Nanobody design against a YbjN domain-containing protein from Bacteroidota

Target sequence: MKKYILVPILLLVMGSVFAQTKPKPTVKKAVPELQKLFTGSGLPYKMVNDSVAVIPYEGENIASYQVIVQKISDLYIVYTNLTEALPGKIDDTKYKFLLQQNDYFDVVKIGMSADDNTVYVRADVYKAGITTALLARIIKQVANVTNIIGGDLK

Starting nanobody (VHH) sequence: EVQLVESGGGLVQPGGSLRLSCAASGRTSRLLSMGWFRQAPGQEREFVALILWLVGVADYSDSAKGRFTISRDNAKNTVYLQMNSLKPEDTGVYFCAATDKDFGDNAYWGQGTQVTVSS

Here is the predicted structure of the unmutated complex.
Amino acid sequence: MKKYILVPILLLVMGSVFAQTKPKPTVKKAVPELQKLFTGSGLPYKMVNDSVAVIPYEGENIASYQVIVQKISDLYIVYTNLTEALPGKIDDTKYKFLLQQNDYFDVVKIGMSADDNTVYVRADVYKAGITTALLARIIKQVANVTNIIGGDLK
Amino acid sequence: EVQLVESGGGLVQPGGSLRLSCAASGRTSRLLSMGWFRQAPGQEREFVALILWLVGVADYSDSAKGRFTISRDNAKNTVYLQMNSLKPEDTGVYFCAATDKDFGDNAYWGQGTQVTVSS
């Protein structure tokens, strides 16, 4: 099966099957719940899809990286892929240091994927009660911790 | 440019189990999530389960909760769906889907694997 695009092409095809009928007025797609939280944030976000946004960062210690926000279940997961941001800089000699860094930072934790030892910087936030200001603050906090750790590992 | 290949579908009696697999290949280094959707004849494709690729957090539809478990193996670029206590209404074509940082609003889709729950 080829890549599936859910949007206007399918509606256009269905419309042409019923050549004599004028389609009902289409309801404009609602702005995704996650996207609404970025309105007024001042962050240069880009929606990957309705549930995922990325925010690019340039740091003094890590020249280029992204914070990813993923909506899932009752959470927004805010994270960076530290292993990708610092290729070749993280091996098993760094794990104790990285774990100890969690003692320095509120809210944000450094963790590791059990499957392949990919290291991330992460904060999980409940959707209930979230505001644009709170989400923006957590994104910046994840970005800041990522860049600080980048300096410590160089 | 991610390709997805499902396997593990088949015919099973009500109450039985199946395990679906979906292997991802191509440019998999930027994956964000993988998941499963299903489609019964004459129905729209519906969400079943999703797992975030790096952080491993999962979500399920109401019909899947408690019976189905999604898991992933990042080293093999593979996602699994363990389906227990299967019911006739679980019958359909199960499609693997993936998103990555580069494909915008689109998802990559597999070809689908048929699951039939019937006595």

Residues are numbered sequentially along each chain, not by an antibody scheme. All structures were computed, and every statement about binding comes from a prediction of interface quality, not a measurement.

The site lay mostly on the target's strands. In the starting model, the binder's CDR2 residues L52, L54, V55, V57 and D59 covered a patch that included target I72, I77, Y79 and Y120. Binder L32 in CDR1 rested against target V48 and I68, and D105 in CDR3 made a backbone-to-backbone hydrogen bond with that same V48. Salt bridges ran from binder R30 and K101 to target E84, and from the binder's framework residue R72 to target D115.

Candidate 1. The binder bearing R30→K + L50→I + D105→I was predicted to engage the target far less tightly than the starting design. R30 had formed a salt bridge with target E84, L50 in CDR2 had only grazed target I72, and D105 had bonded to the backbone of target V48. The variant could not be placed reliably, so its new contacts and the substitution responsible were unknown.

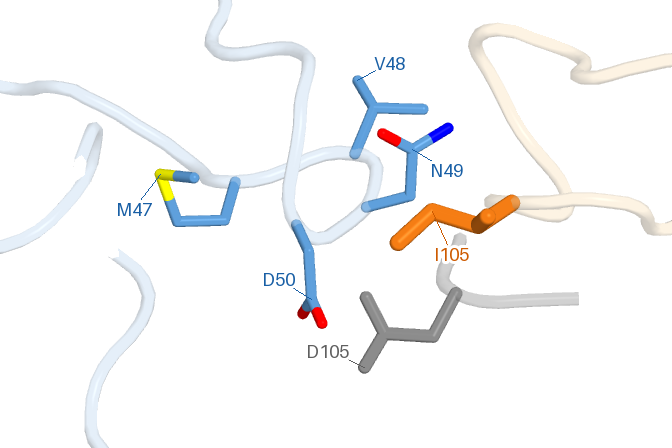
D105→I laid onto the earlier design's pose near target V48, N49 and D50, with the old side chain gray, the new one orange and target residues blue. Throughout, dashed lines are the polar contacts of just the one model drawn; a bond that most other predictions lack is treated as absent in the text.

Candidate 2. The L32→V variant was predicted to bind less strongly than the starting design. Leucine had reached target V48 and I68 and made a backbone hydrogen bond to target Q70, whereas valine kept only I68. The pose shifted, and binder R30 gained a hydrogen bond to target Q66 while binder L52 lost target I77. Valine, a carbon shorter, was probably too small to span this hydrophobic patch.

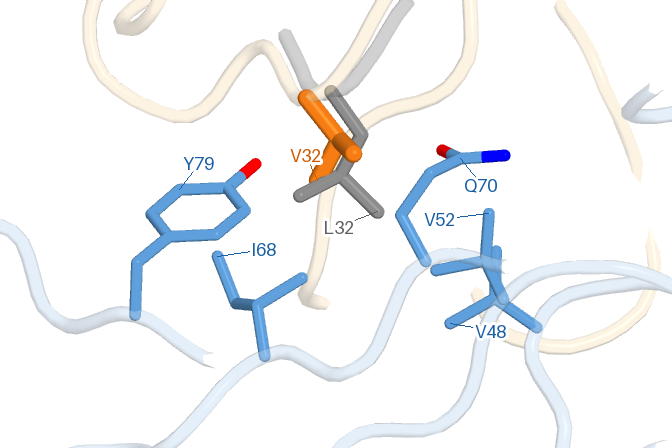
L32→V with target V48, V52, I68 and Q70.

Candidate 3. L50→N + L52→V + A58→P sent predicted binding sharply down from the starting design. Of these CDR2 residues, L52 had lain against target Q70, I72 and I77, while L50 and A58 merely brushed target I72. No dependable complex emerged. A shortened L52, a polar residue at 50 or a proline constraining the backbone could each have contributed.

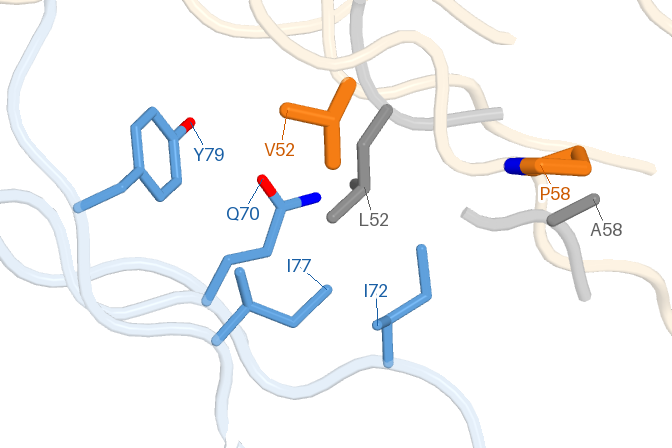
L52→V and A58→P with target Q70, I72, I77 and Y79.

Candidate 4. K101→I was flagged as probably tighter than the starting design in the model, and became the best design so far. This CDR3 position gave up its salt bridge with target E84 and settled against target V54. The pose shifted, bringing binder L32 onto target V52. Exposed salt bridges often contribute little because water competes for both charges, so covering a nonpolar surface may have been worth more.

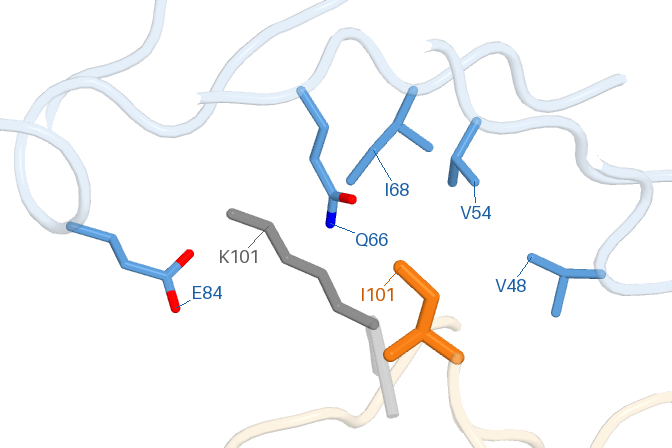
K101→I with target V54, Q66, I68 and E84.

Candidate 5. G104→T was modeled next and appeared to enhance binding over the best design so far, so it was carried forward with I101. Glycine at this CDR3 position had scarcely met target V48 and N49, whereas threonine made real contact with V48. As the pose adjusted, binder I101 reached target I68 and binder R72 hydrogen-bonded to target S113. The added side chain probably filled empty space and may also have steadied the loop.

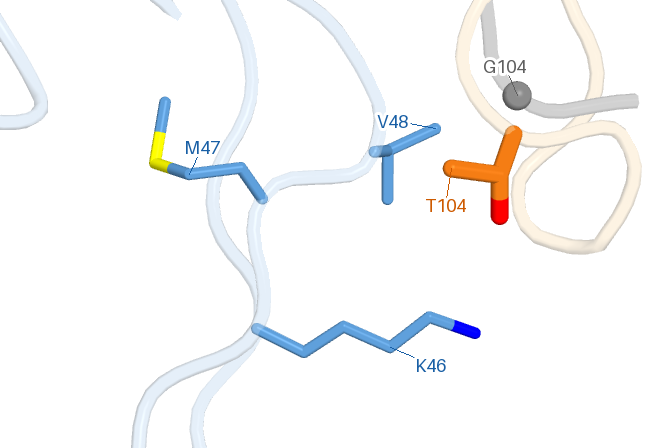
G104→T with target K46, M47 and V48.

Candidate 6. With A58→G + D59→N + D100→A, the binder was predicted to hold the target far less tightly than the best design so far. D59 had sat against target I72 and S73, while A58 and D100 had only marginal contact with target I72 and V48, respectively. The variant had no trustworthy pose. It removed two negative charges and added backbone flexibility, effects that could not be separated.

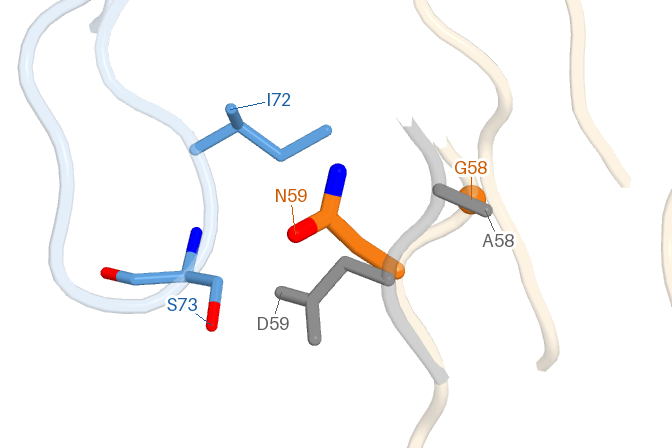
D59→N and A58→G laid onto the earlier design's pose beside target I72 and S73.

Candidate 7. The L52→Y variant was expected to bind much less strongly than the best design so far. Leucine had been nestled against target Q70 and I72, and with tyrosine the model found no convincing arrangement. A large, rigid ring with a polar tip probably did not fit the space that leucine occupied.

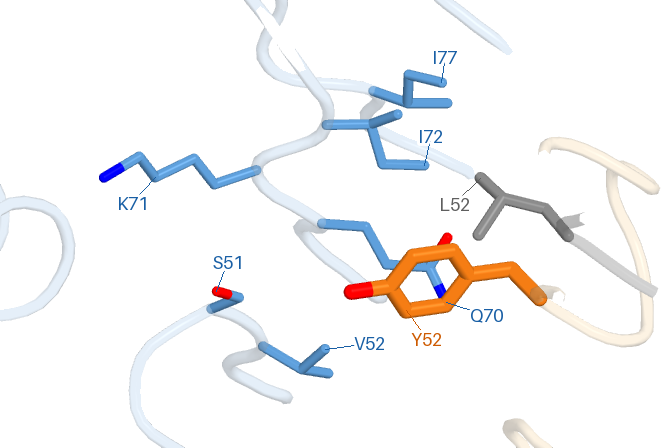
L52→Y with target Q70, K71, I72 and I77.

Candidate 8. R30→F + L50→I + D105→G lowered predicted binding relative to the best design so far. F30 only skimmed target E84, where arginine had made a salt bridge, and I50 stayed as peripheral to target I72 as leucine had been. G105 removed a negative charge near target D50 but lost the backbone bond to target V48. Binder L32 and V55 gained contact with target V48 and I77, respectively, which apparently did not offset the lost polar interactions.

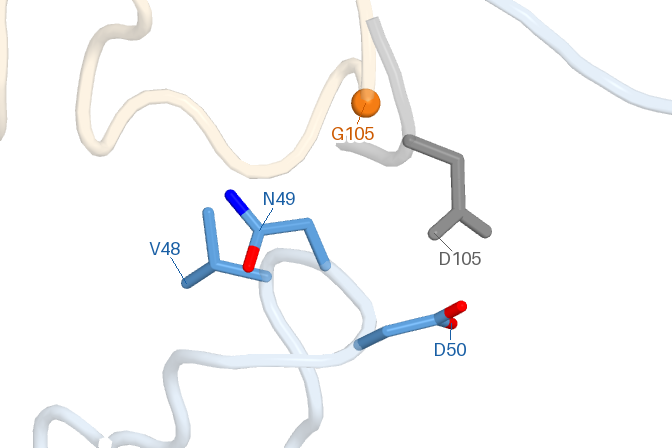
D105→G with target V48, N49 and D50.

Candidate 9. R30→G + V57→P + D105→N came out of the prediction as probably looser than the best design so far. G30 gave up the salt bridge to target E84 and made no lasting contact, while P57 touched target I72 and I77 as valine had. N105 kept the backbone bond to target V48 without putting a like charge beside target D50. In the shifted pose, binder L32 bonded to target Q70 and binder V55 reached target I77, but binder L54 lost target Y120. These mixed changes did not single out a cause.

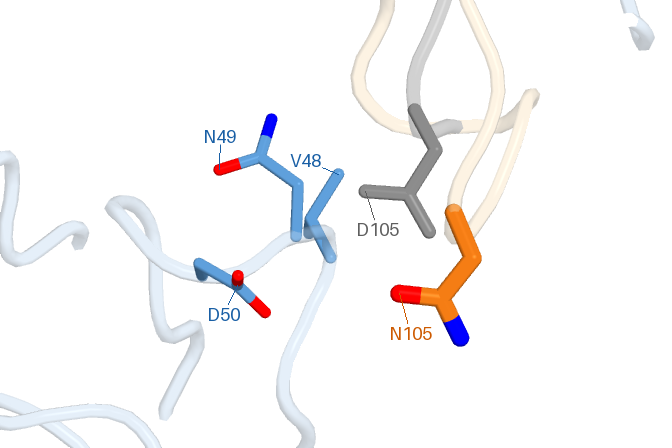
D105→N with target V48, N49 and D50.

Candidate 10. When L32→Q + L50→V + D105→A was modeled, it appeared to impair binding severely compared with the best design so far. L32 had rested on target V52 and I68, L50 had been at the fringe of target I72, and D105 had bonded to target V48. The variant's position remained unresolved. A polar glutamine on a hydrophobic patch was a plausible cause, though it was not tested alone.

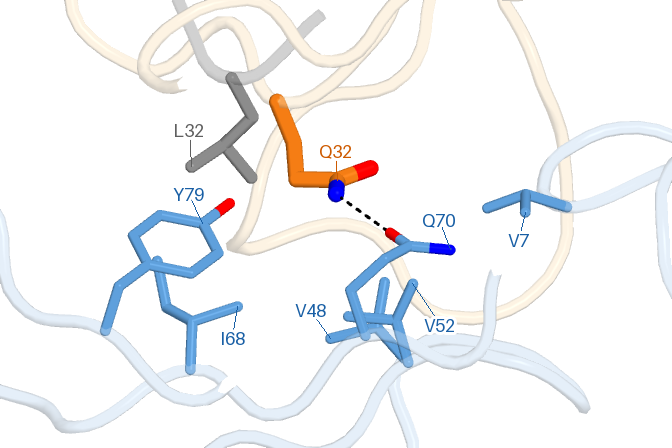
L32→Q with target V48, V52, I68 and Q70.

Candidate 11. The binder carrying D59→I was predicted to engage the target far less tightly than the best design so far. Aspartate had contacted target I72 and S73, and the isoleucine variant could not be docked with any certainty. The old contacts did not explain so large a loss. Asparagine here had also been part of a much weaker prediction in candidate 6, so the carboxylate itself may have mattered.

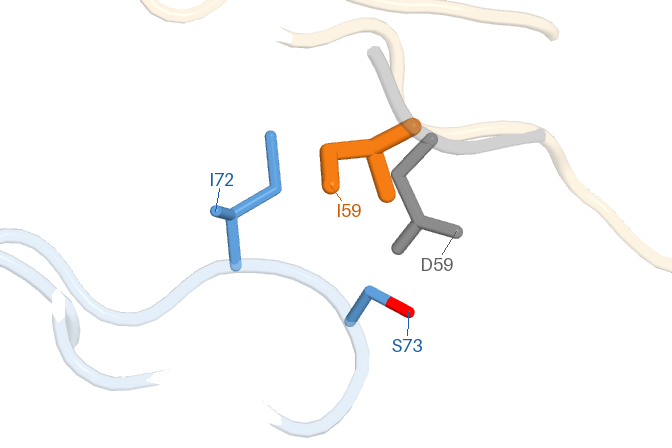
D59→I laid onto the earlier design's pose beside target I72 and S73.

Candidate 12. The R30→G + T104→I + D105→N variant was predicted to bind more strongly than the best design so far and replaced it, with all three substitutions kept. G30 again lost the salt bridge to target E84, I104 offered target V48 a more hydrophobic partner, and N105 kept its backbone bond without the like charge near target D50. The pose moved, with binder L32 bonding to target Q70 and framework W109 meeting target L6. Candidate 9 had shared G30 and N105, so the contrast pointed to a benefit from I104, a cost from P57, or both.

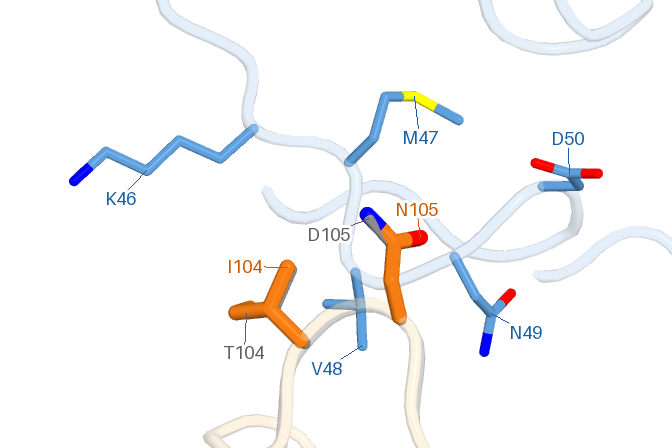
D105→N and T104→I with target M47, V48, N49 and D50.

Candidate 13. L32→K brought predicted binding far below that of the new best design so far. Leucine had covered target V52 and I68 and made a backbone hydrogen bond to target Q70, while lysine gave no credible binding mode. Burying a charge against these nonpolar residues was probably costly. Together with the valine and glutamine variants, this suggested that the position needed both reach and hydrophobicity.

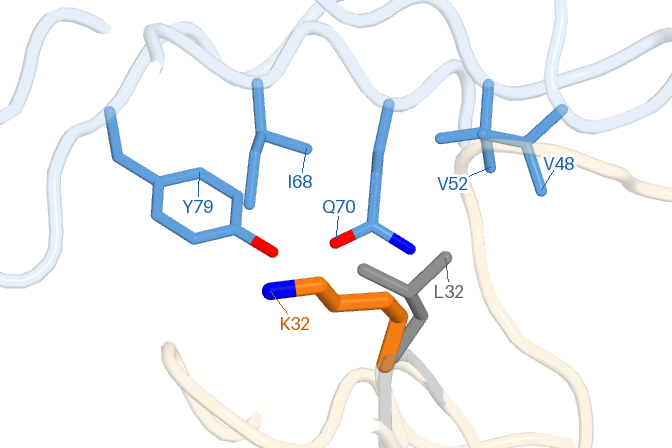
L32→K laid onto the earlier design's pose among target V48, V52, I68 and Q70.

Candidate 14. V55→Q was flagged by the prediction as probably much looser than the best design so far. Valine had been tucked against target Y79, Y120 and R122, with a backbone hydrogen bond to R122. The glutamine variant yielded no reliable structure for the complex. A longer, polar side chain was likely a poor match for a space lined by aromatic rings.

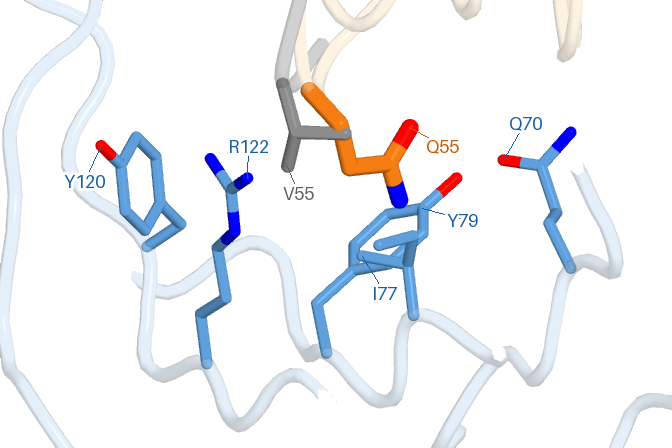
V55→Q laid onto the earlier design's pose near target Y79, Y120 and R122.

Candidate 15. In the model, L52→G + T99→S + I104→W appeared to weaken binding greatly against the best design so far. L52 had contacted target Q70, I72 and I77, T99 in CDR3 had just brushed target N49, and I104 had leaned on target V48. Where the variant would sit was unclear. Glycine may have left a cavity and tryptophan may have crowded the interface, but neither change was isolated.

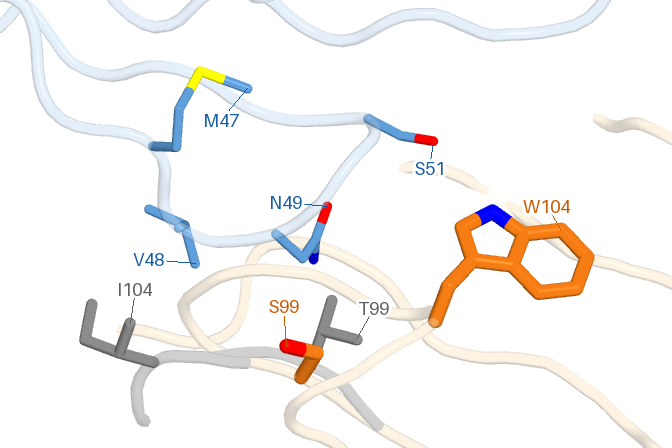
I104→W and T99→S laid onto the earlier design's pose near target M47, V48 and N49.

Candidate 16. The binder bearing I101→P was predicted to engage the target far less tightly than the best design so far. The position left target V54 and instead made a backbone hydrogen bond to target K46. In the altered pose, binder D59 gained a hydrogen bond to the backbone of target S73, but binder L32 and V55 lost their bonds to target Q70 and R122, and binder I104 came off target V48. Proline probably reshaped CDR3, with effects that spread across the interface.

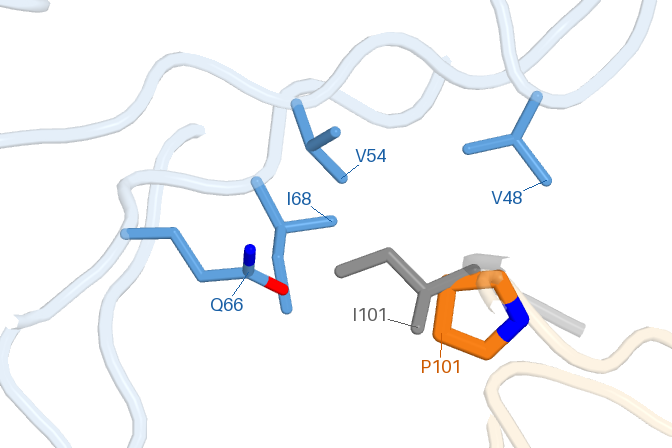
I101→P with target V48, V54, Q66 and I68.

The best design overall was candidate 12, which differed from the start by R30→G + K101→I + G104→I + D105→N. It was predicted to bind far better than the starting design, with moderate confidence in the modeled interface.

Final sequence: EVQLVESGGGLVQPGGSLRLSCAASGRTSGLLSMGWFRQAPGQEREFVALILWLVGVADYSDSAKGRFTISRDNAKNTVYLQMNSLKPEDTGVYFCAATDIDFINNAYWGQGTQVTVSS

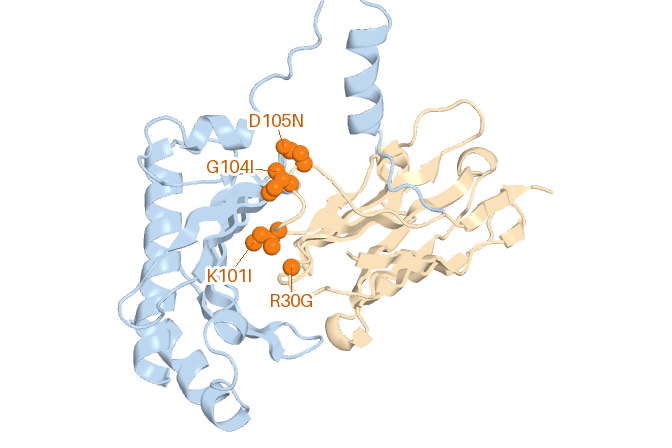
The whole final complex, with the target pale blue, the binder pale orange and the side chains that differ from the start as orange spheres.

Overall, the predictions favored aliphatic side chains of the right size against the target's strands. In CDR1, that meant leucine at binder position 32, over target V52 and I68. In CDR2, it meant L52 against target I72 and I77, and V55 against target Y79, Y120 and R122, with D59 retained beside target S73. Binder L54 and V57 completed this patch, and framework R72 kept its salt bridge to target D115, though none of those three was varied alone. In CDR3, the predictions favored isoleucine at 101 on target V54, and threonine or isoleucine at 104 on target V48. The best design also had a neutral asparagine at 105 that preserved the backbone bond to target V48, and it did without both salt bridges to target E84.

The predictions disfavored a shorter or charged residue at binder position 32, tyrosine at 52, glutamine at 55, isoleucine at 59 and proline at 101. Glutamine at 32, smaller residues at 52, proline at 57 and tryptophan at 104 appeared only in combinations predicted to bind more weakly, so the case against them was less certain.